User: The target is an RNA-binding S4 domain-containing protein from Acuticoccus: MADDATGQRLDKWLCYARFAKTRTVAQALVEGGKVRVNRVKITQPSRTVRTDDVLTIRLPRDVRVVRVIGFSDRRVSPAETAALYVILSDDG

The starting nanobody, numbered sequentially along its chain, is: QVQLQESGGGLVQAGGSLRLSCVASGRTEGLKTFVWFRQAPGKERKFVAAILETRTRYAESVKGRFTISRDNAKNTVHLQMNSLKPEDTAVYYCHSQDVARGISYWGKGTQVTVSS

Folding the sequences together gives this model.
Amino acid sequence: MADDATGQRLDKWLCYARFAKTRTVAQALVEGGKVRVNRVKITQPSRTVRTDDVLTIRLPRDVRVVRVIGFSDRRVSPAETAALYVILSDDG
Amino acid sequence: QVQLQESGGGLVQAGGSLRLSCVASGRTEGLKTFVWFRQAPGKERKFVAAILETRTRYAESVKGRFTISRDNAKNTVHLQMNSLKPEDTAVYYCHSQDVARGISYWGKGTQVTVSS
């Protein structure tokens, strides 16, 4: 496992960055094919995400594209998510 | 509306220093985190450094050489770059975001060229 050396499990990261309320919901998103990492669909919740990875996250009412810039050992507040990712818009 | 403007880039010899600035203007009160990215020719844009309030984070490749700081009175973020290497050559971009509104802002970039 490389999640504490250079990255973090995708399911943990999604939960801690507030894309899912719980690890179980995060796991369901990944297993359901709702998440791409660097344009590749990832269905393994344990897949490590790393700094500079670009995630596409298909939520029920939204699609979020973000670049990973940090990791937390806990679910952060909404304001603190700005330390974990930057929001990417249609600018490319 | 938010505008980010980078400055301070230029040509410098290896071992030299540069100080980049990013000035935020417009409706800046929702901007909590500032991030520097860089993009070398033909490469992907890469994380360099971030500042959220007093917390800073650096890419491993720049740790100990670069320092990010923020002057809240002037809505300005700085990147002090010391001990520059040719591999630091890139366009440097300033980024911030309004998390509450889900809006991301990018500067147009400033070129840094480090000659050997």
């Amino acid at each position: 496992m490389a999640d504490d050396a250079t990255g973090q499990r995708l399911d943990k990261w999604l939960c801690y960055a507030r894309f899912a309320k719980t690890r179980t919901v995060a796991q369901a998103l990944v297993e359901g094919g709702k998440v791409r990492v660097n344009r590749v669909k990832i269905t393994q919740p344990s897949r490590t995400v790393r700094t500079d990875d670009v995630l596409t996250i298909r939520l029920p009412r939204d699609v979020r594209v973000v670049r990973v810039i940090g990791f937390s050992d806990r679910r952060v507040s909404p304001a603190e998510t700005a330390a974990l990712y930057v929001i990417l818009s249609d600018d490319g | 509306q938010v505008q980010l403007q980078e400055s301070g880039g230029g040509l410098v010899q290896a071992g030299g220093s540069l100080r980049l600035s990013c000035v935020a203007s417009g409706r800046t009160e929702g901007l909590k985190t500032f991030v520097w990215f860089r993009q070398a020719p033909g490469k992907e844009r890469k994380f360099v450094a971030a500042i959220l309030e007093t917390r800073t984070r650096y890419a491993e490749s720049v740790k100990g050489r670069f320092t990010i700081s923020r002057d809240n009175a002037k809505n300005t973020v700085h990147l002090q770059m010391n001990s520059l290497k040719p591999e630091d050559t890139a366009v440097y971009y300033c980024h911030s975001q309004d998390v509450a509104r889900g809006i991301s802002y990018w500067g147009k970039g400033t070129q840094v060229t480090v000659s050997s």

Reply: All structures and changes in binding described here are predicted, not measured.

User: Does the replacement S104L in the binder improve binding to the target?

Reply: No, it makes predicted binding far worse. In CDR3, S104 hydrogen-bonds to the backbone of target I87. Leucine adds bulk and has no hydroxyl, which may be why the variant finds no reliable pose. The starting design remains the reference, the best design so far.

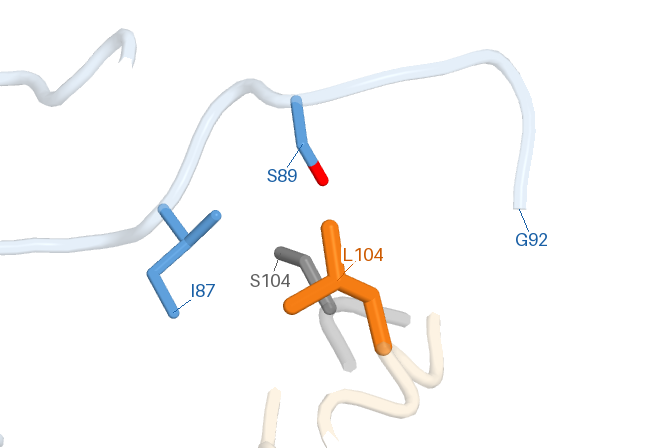
S104L is shown near target I87, S89 and G92, with the old side chain gray, the new one orange and target residues blue. The close-ups each come from a single predicted structure, whose polar contacts are dashed; only those that persist from model to model count as bonds in the text.

User: Would the F34M variant bind better or worse than the reference?

Reply: Worse, by prediction. F34 in CDR1 has no steady contact with the target, yet with methionine the binding mode becomes uncertain. The contacts don't explain this loss.

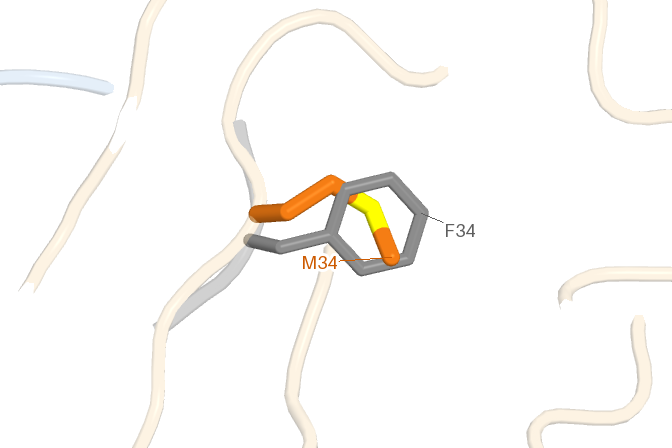
F34M is shown with no target residue close enough to draw.

User: Verdict on V35I?

Reply: Strongly detrimental to predicted binding. V35 in CDR1 only grazes target I69 and V86, and the isoleucine variant cannot be placed with confidence. Even one extra carbon may disturb the local fit.

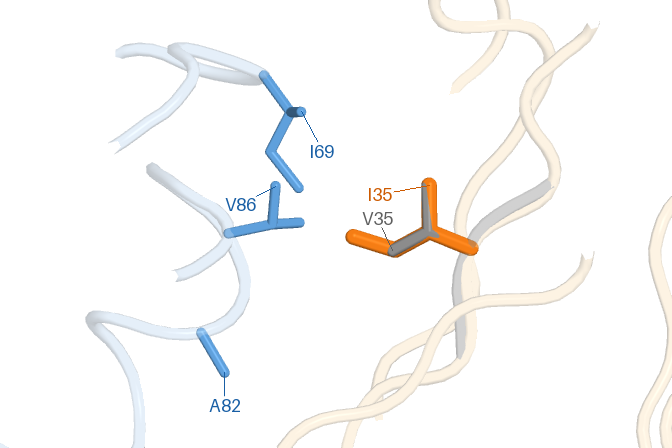
V35I is overlaid on the reference pose beside target I69, A82 and V86.

User: True or false: relative to the reference, H95M with Q97M would favor binding.

Reply: False; the pair is expected to disfavor it heavily. In CDR3, H95 rests against target V86, while Q97 contacts target V86 and I87 and hydrogen-bonds to the backbone of Y85 and I87. Methionine side chains cannot reproduce those bonds, and no convincing complex emerges, though this step cannot separate the two replacements.

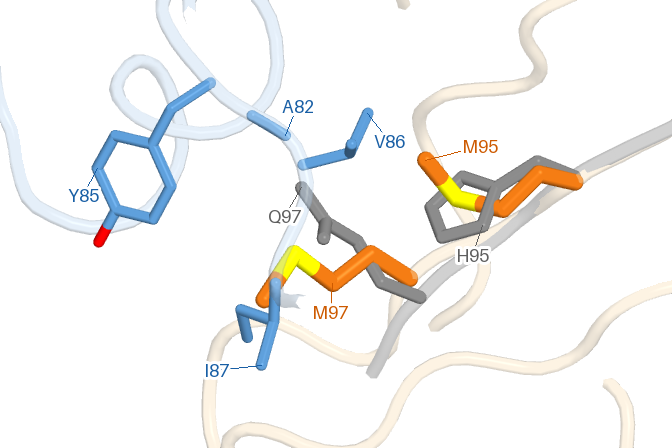
H95M and Q97M are overlaid on the reference pose near target A82, Y85, V86 and I87.

User: Evaluate how V99A affects this binder.

Reply: It probably underperforms the reference in the predictions. V99 in CDR3 sits against target A82, and with alanine the pose is uncertain. Removing two methyl groups plausibly costs useful nonpolar contact.

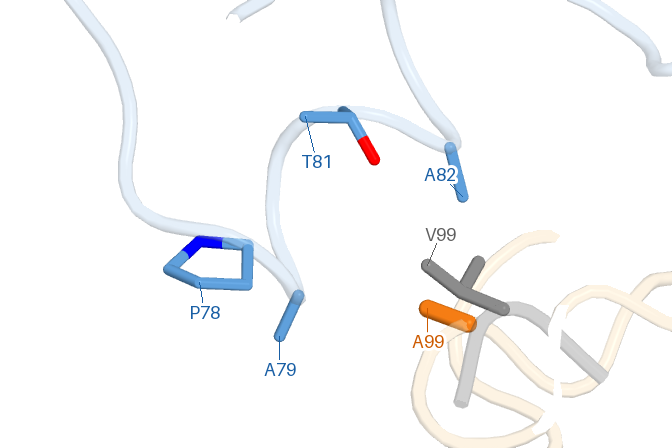
V99A is shown with target P78, A79, T81 and A82.

User: How do T33K and L52Y together alter the way the binder recognises the target?

Reply: Predicted recognition worsens sharply. T33 in CDR1 contacts target A82, and L52 in CDR2 contacts target E80, both in a short helix. The variant has no dependable pose. A long, charged lysine or a hydroxyl-bearing ring may fit poorly there, but neither can be singled out.

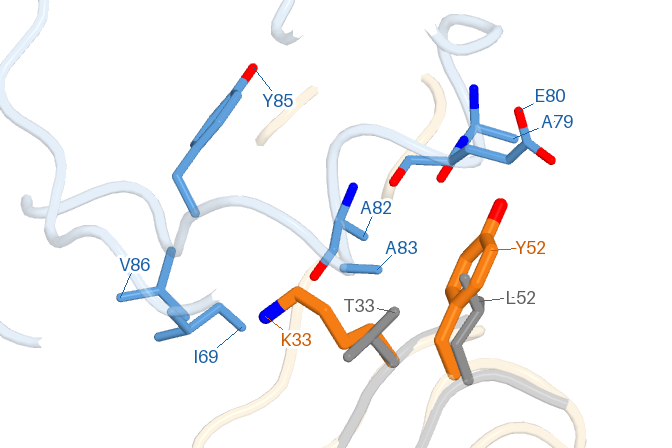
T33K and L52Y are overlaid on the reference pose near target A79, E80, A82 and A83.

User: Does Q97F improve binding?

Reply: No, computed binding is far worse, with no clear placement on the target. The phenylalanine ring cannot take over the hydrogen bonds from binder Q97 to the backbone of target Y85 and I87. That strand seems to need a polar partner despite its hydrophobic side chains.

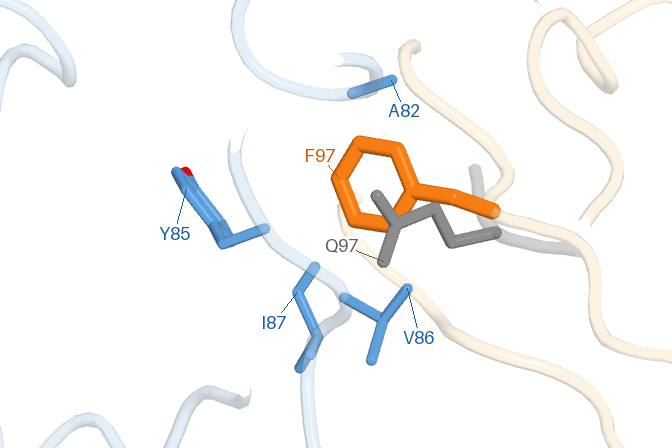
Q97F is overlaid on the reference pose beside target A82, Y85, V86 and I87.

User: Would S104R bind better or worse than the reference?

Reply: Far worse, by prediction, and the binding mode is unresolved. Arginine can donate hydrogen bonds, but it is probably too long to meet the backbone of target I87 as serine does.

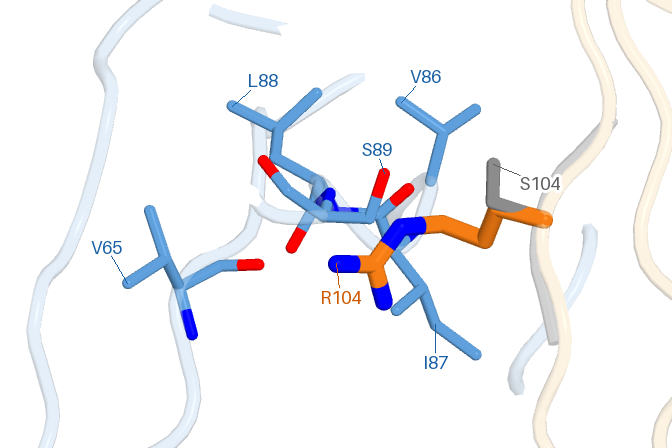
S104R is overlaid on the reference pose near target V65, V86, I87, L88 and S89.

User: Verdict on S104N?

Reply: Strongly detrimental in the model. Asparagine is polar and only modestly larger, yet it too gives no trustworthy pose. The bond to target I87 may depend on the size and geometry of serine.

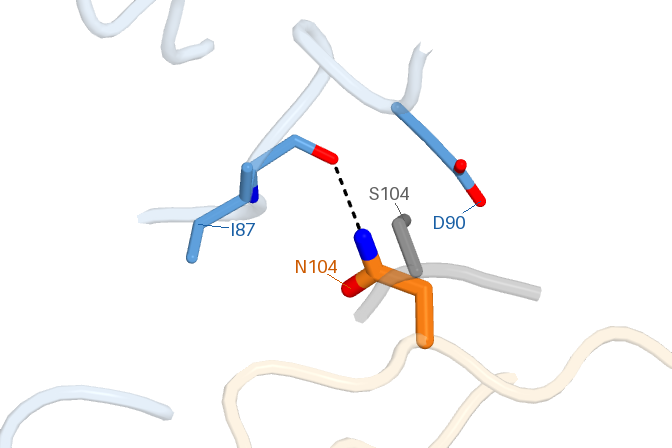
S104N is shown with target I87 and D90.

User: True or false: V35A would favor binding.

Reply: False; it is predicted to disfavor binding greatly, leaving no reliable complex. Valine's faint contacts with target I69 and V86 hardly account for that. Since both a larger and a smaller residue fare badly, V35 may help shape the nanobody's own binding face.

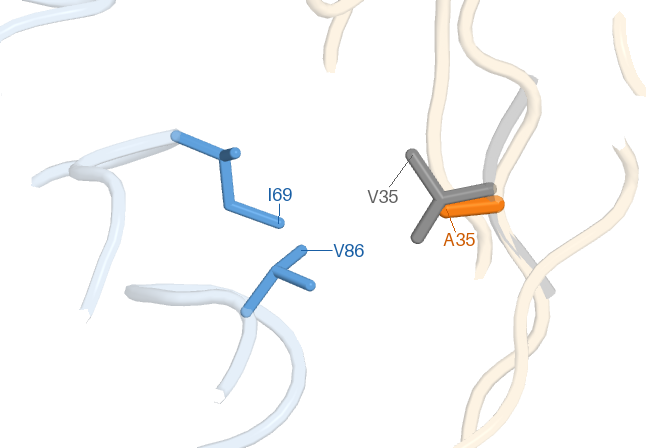
V35A is shown with target I69 and V86.

User: Evaluate R57Y against the reference.

Reply: It is expected to underperform by a wide margin. R57 in CDR2 hydrogen-bonds to target T51 and the backbone of I69, and lies against G70. The tyrosine variant has no settled pose, perhaps because one hydroxyl on a rigid ring cannot replace arginine's several donors.

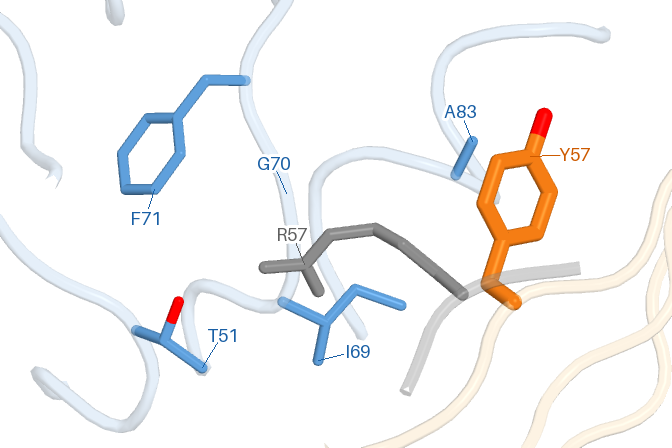
R57Y is shown with target T51, I69, G70, F71 and A83.

User: How does V99L alter recognition?

Reply: Predicted recognition improves greatly. Where valine meets only target A82, leucine reaches T81, A82, Y85 and I87, spanning helix and strand. Together with the loss from alanine, this suggests that nonpolar reach matters here. V99L is carried forward in the new reference.

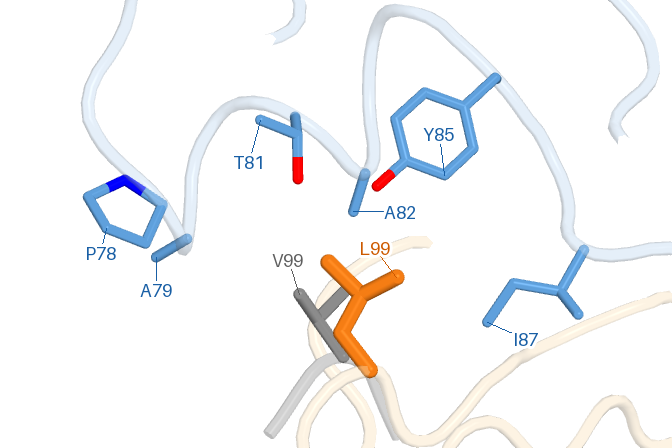
V99L is shown with target T81, A82, Y85 and I87.

User: Does L52W improve binding?

Reply: No, it makes modelled binding far worse. In the reference, binder L52 touches target E80 and A83, whereas tryptophan keeps only A83. Its double ring may be too bulky to lie along the helix.

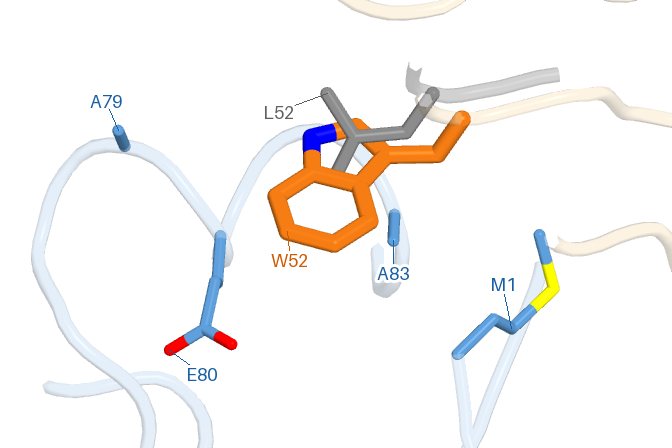
L52W is shown with target A79, E80 and A83.

User: Would G102W bind better or worse than the reference?

Reply: Better, by prediction. G102 in CDR3 just brushes target I87, while tryptophan lies against F19, R64, V66, Y85 and I87. Its broad ring appears to cover a largely hydrophobic patch that glycine cannot reach. Binder S104 also gains packing against target I87, while binder K46 loses its contact with target D52. G102W joins V99L in the reference.

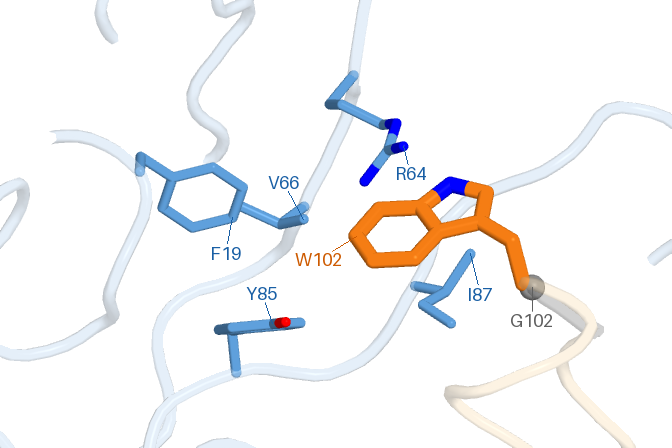
G102W is shown with target F19, R64, V66, Y85 and I87.

User: Verdict on T33A with L52F?

Reply: Beneficial to predicted binding. Binder A33 still touches target A82 but gives up threonine's hydrogen bond to its backbone. Binder F52 keeps leucine's contacts with target E80 and A83 and adds A79 and A82. A single nonpolar ring may suit this alanine-rich helix, though neither replacement can be credited alone. Both enter the reference.

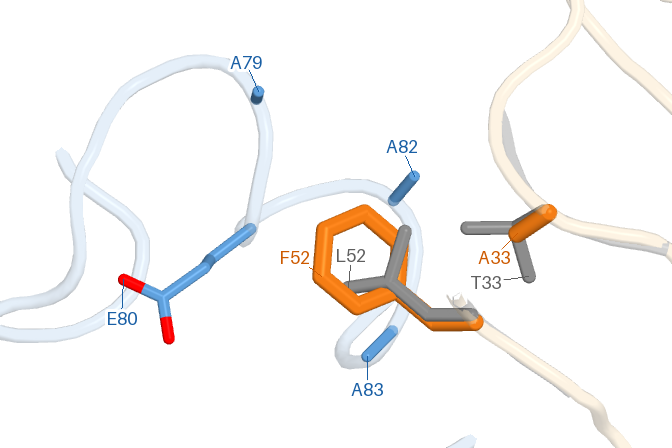
T33A and L52F are shown with target A79, E80, A82 and A83.

User: True or false: K32R would favor binding.

Reply: False; computed binding stays about the same. K32 in CDR1 only skims target A82, and arginine skims A79 and A82. The charge is conserved and the contacts stay marginal, which may explain the result. The reference keeps K32.

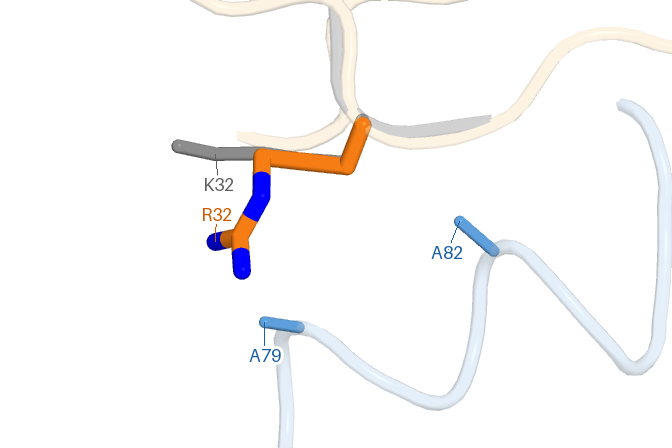
K32R is shown with target A79 and A82.

User: Evaluate Q97L with S104M against the reference.

Reply: The pair is predicted to underperform badly, with no credible pose. Binder Q97 and S104 both pack against target I87 and hydrogen-bond to its backbone, and Q97 also bonds to target Y85. Two nonpolar side chains probably forfeit those bonds, though their shares of the loss are unknown. Neither is kept.

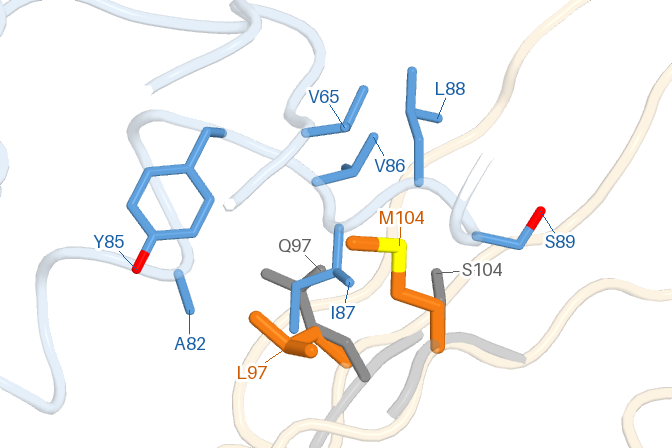
Q97L and S104M are overlaid on the reference pose near target Y85, V86, I87, L88 and S89.

User: Which design comes out best, and what does this target want from a binder?

Reply: The best carries T33A, L52F, V99L and G102W. It has a confidently modelled interface and is predicted to bind far better than the starting nanobody: QVQLQESGGGLVQAGGSLRLSCVASGRTEGLKAFVWFRQAPGKERKFVAAIFETRTRYAESVKGRFTISRDNAKNTVHLQMNSLKPEDTAVYYCHSQDLARWISYWGKGTQVTVSS

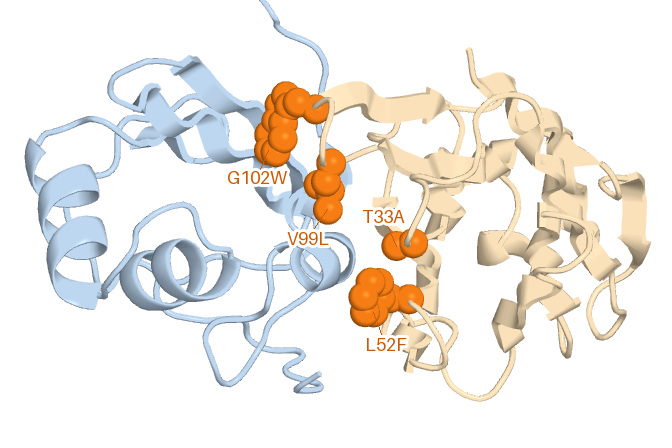
The whole final complex shows the target in pale blue and the binder in pale orange, with T33A, L52F, V99L and G102W as orange spheres.

The predictions favor precise hydrogen bonds surrounded by well-fitted nonpolar side chains. Binder Q97 and S104 hold the backbone of the target strand at Y85 and I87, while binder R57 bonds to target T51 and I69. Binder H95 and framework residues F37, R45 and F47 also form part of the interface, though none is changed on its own.

Around these, the models favor leucine at binder position 99, between the target's helix and strand, and tryptophan at 102, over target F19, V66, Y85 and I87. Against the helix, they favor a small alanine at binder position 33 paired with phenylalanine at 52.

They disfavor making binder Q97 hydrophobic, enlarging S104, shrinking residue 99 or resizing V35, as well as F34M, R57Y, L52W and the T33K and L52Y pair. Added bulk appears to pay only where it fits the target's surface and leaves the bonds from binder R57, Q97 and S104 intact.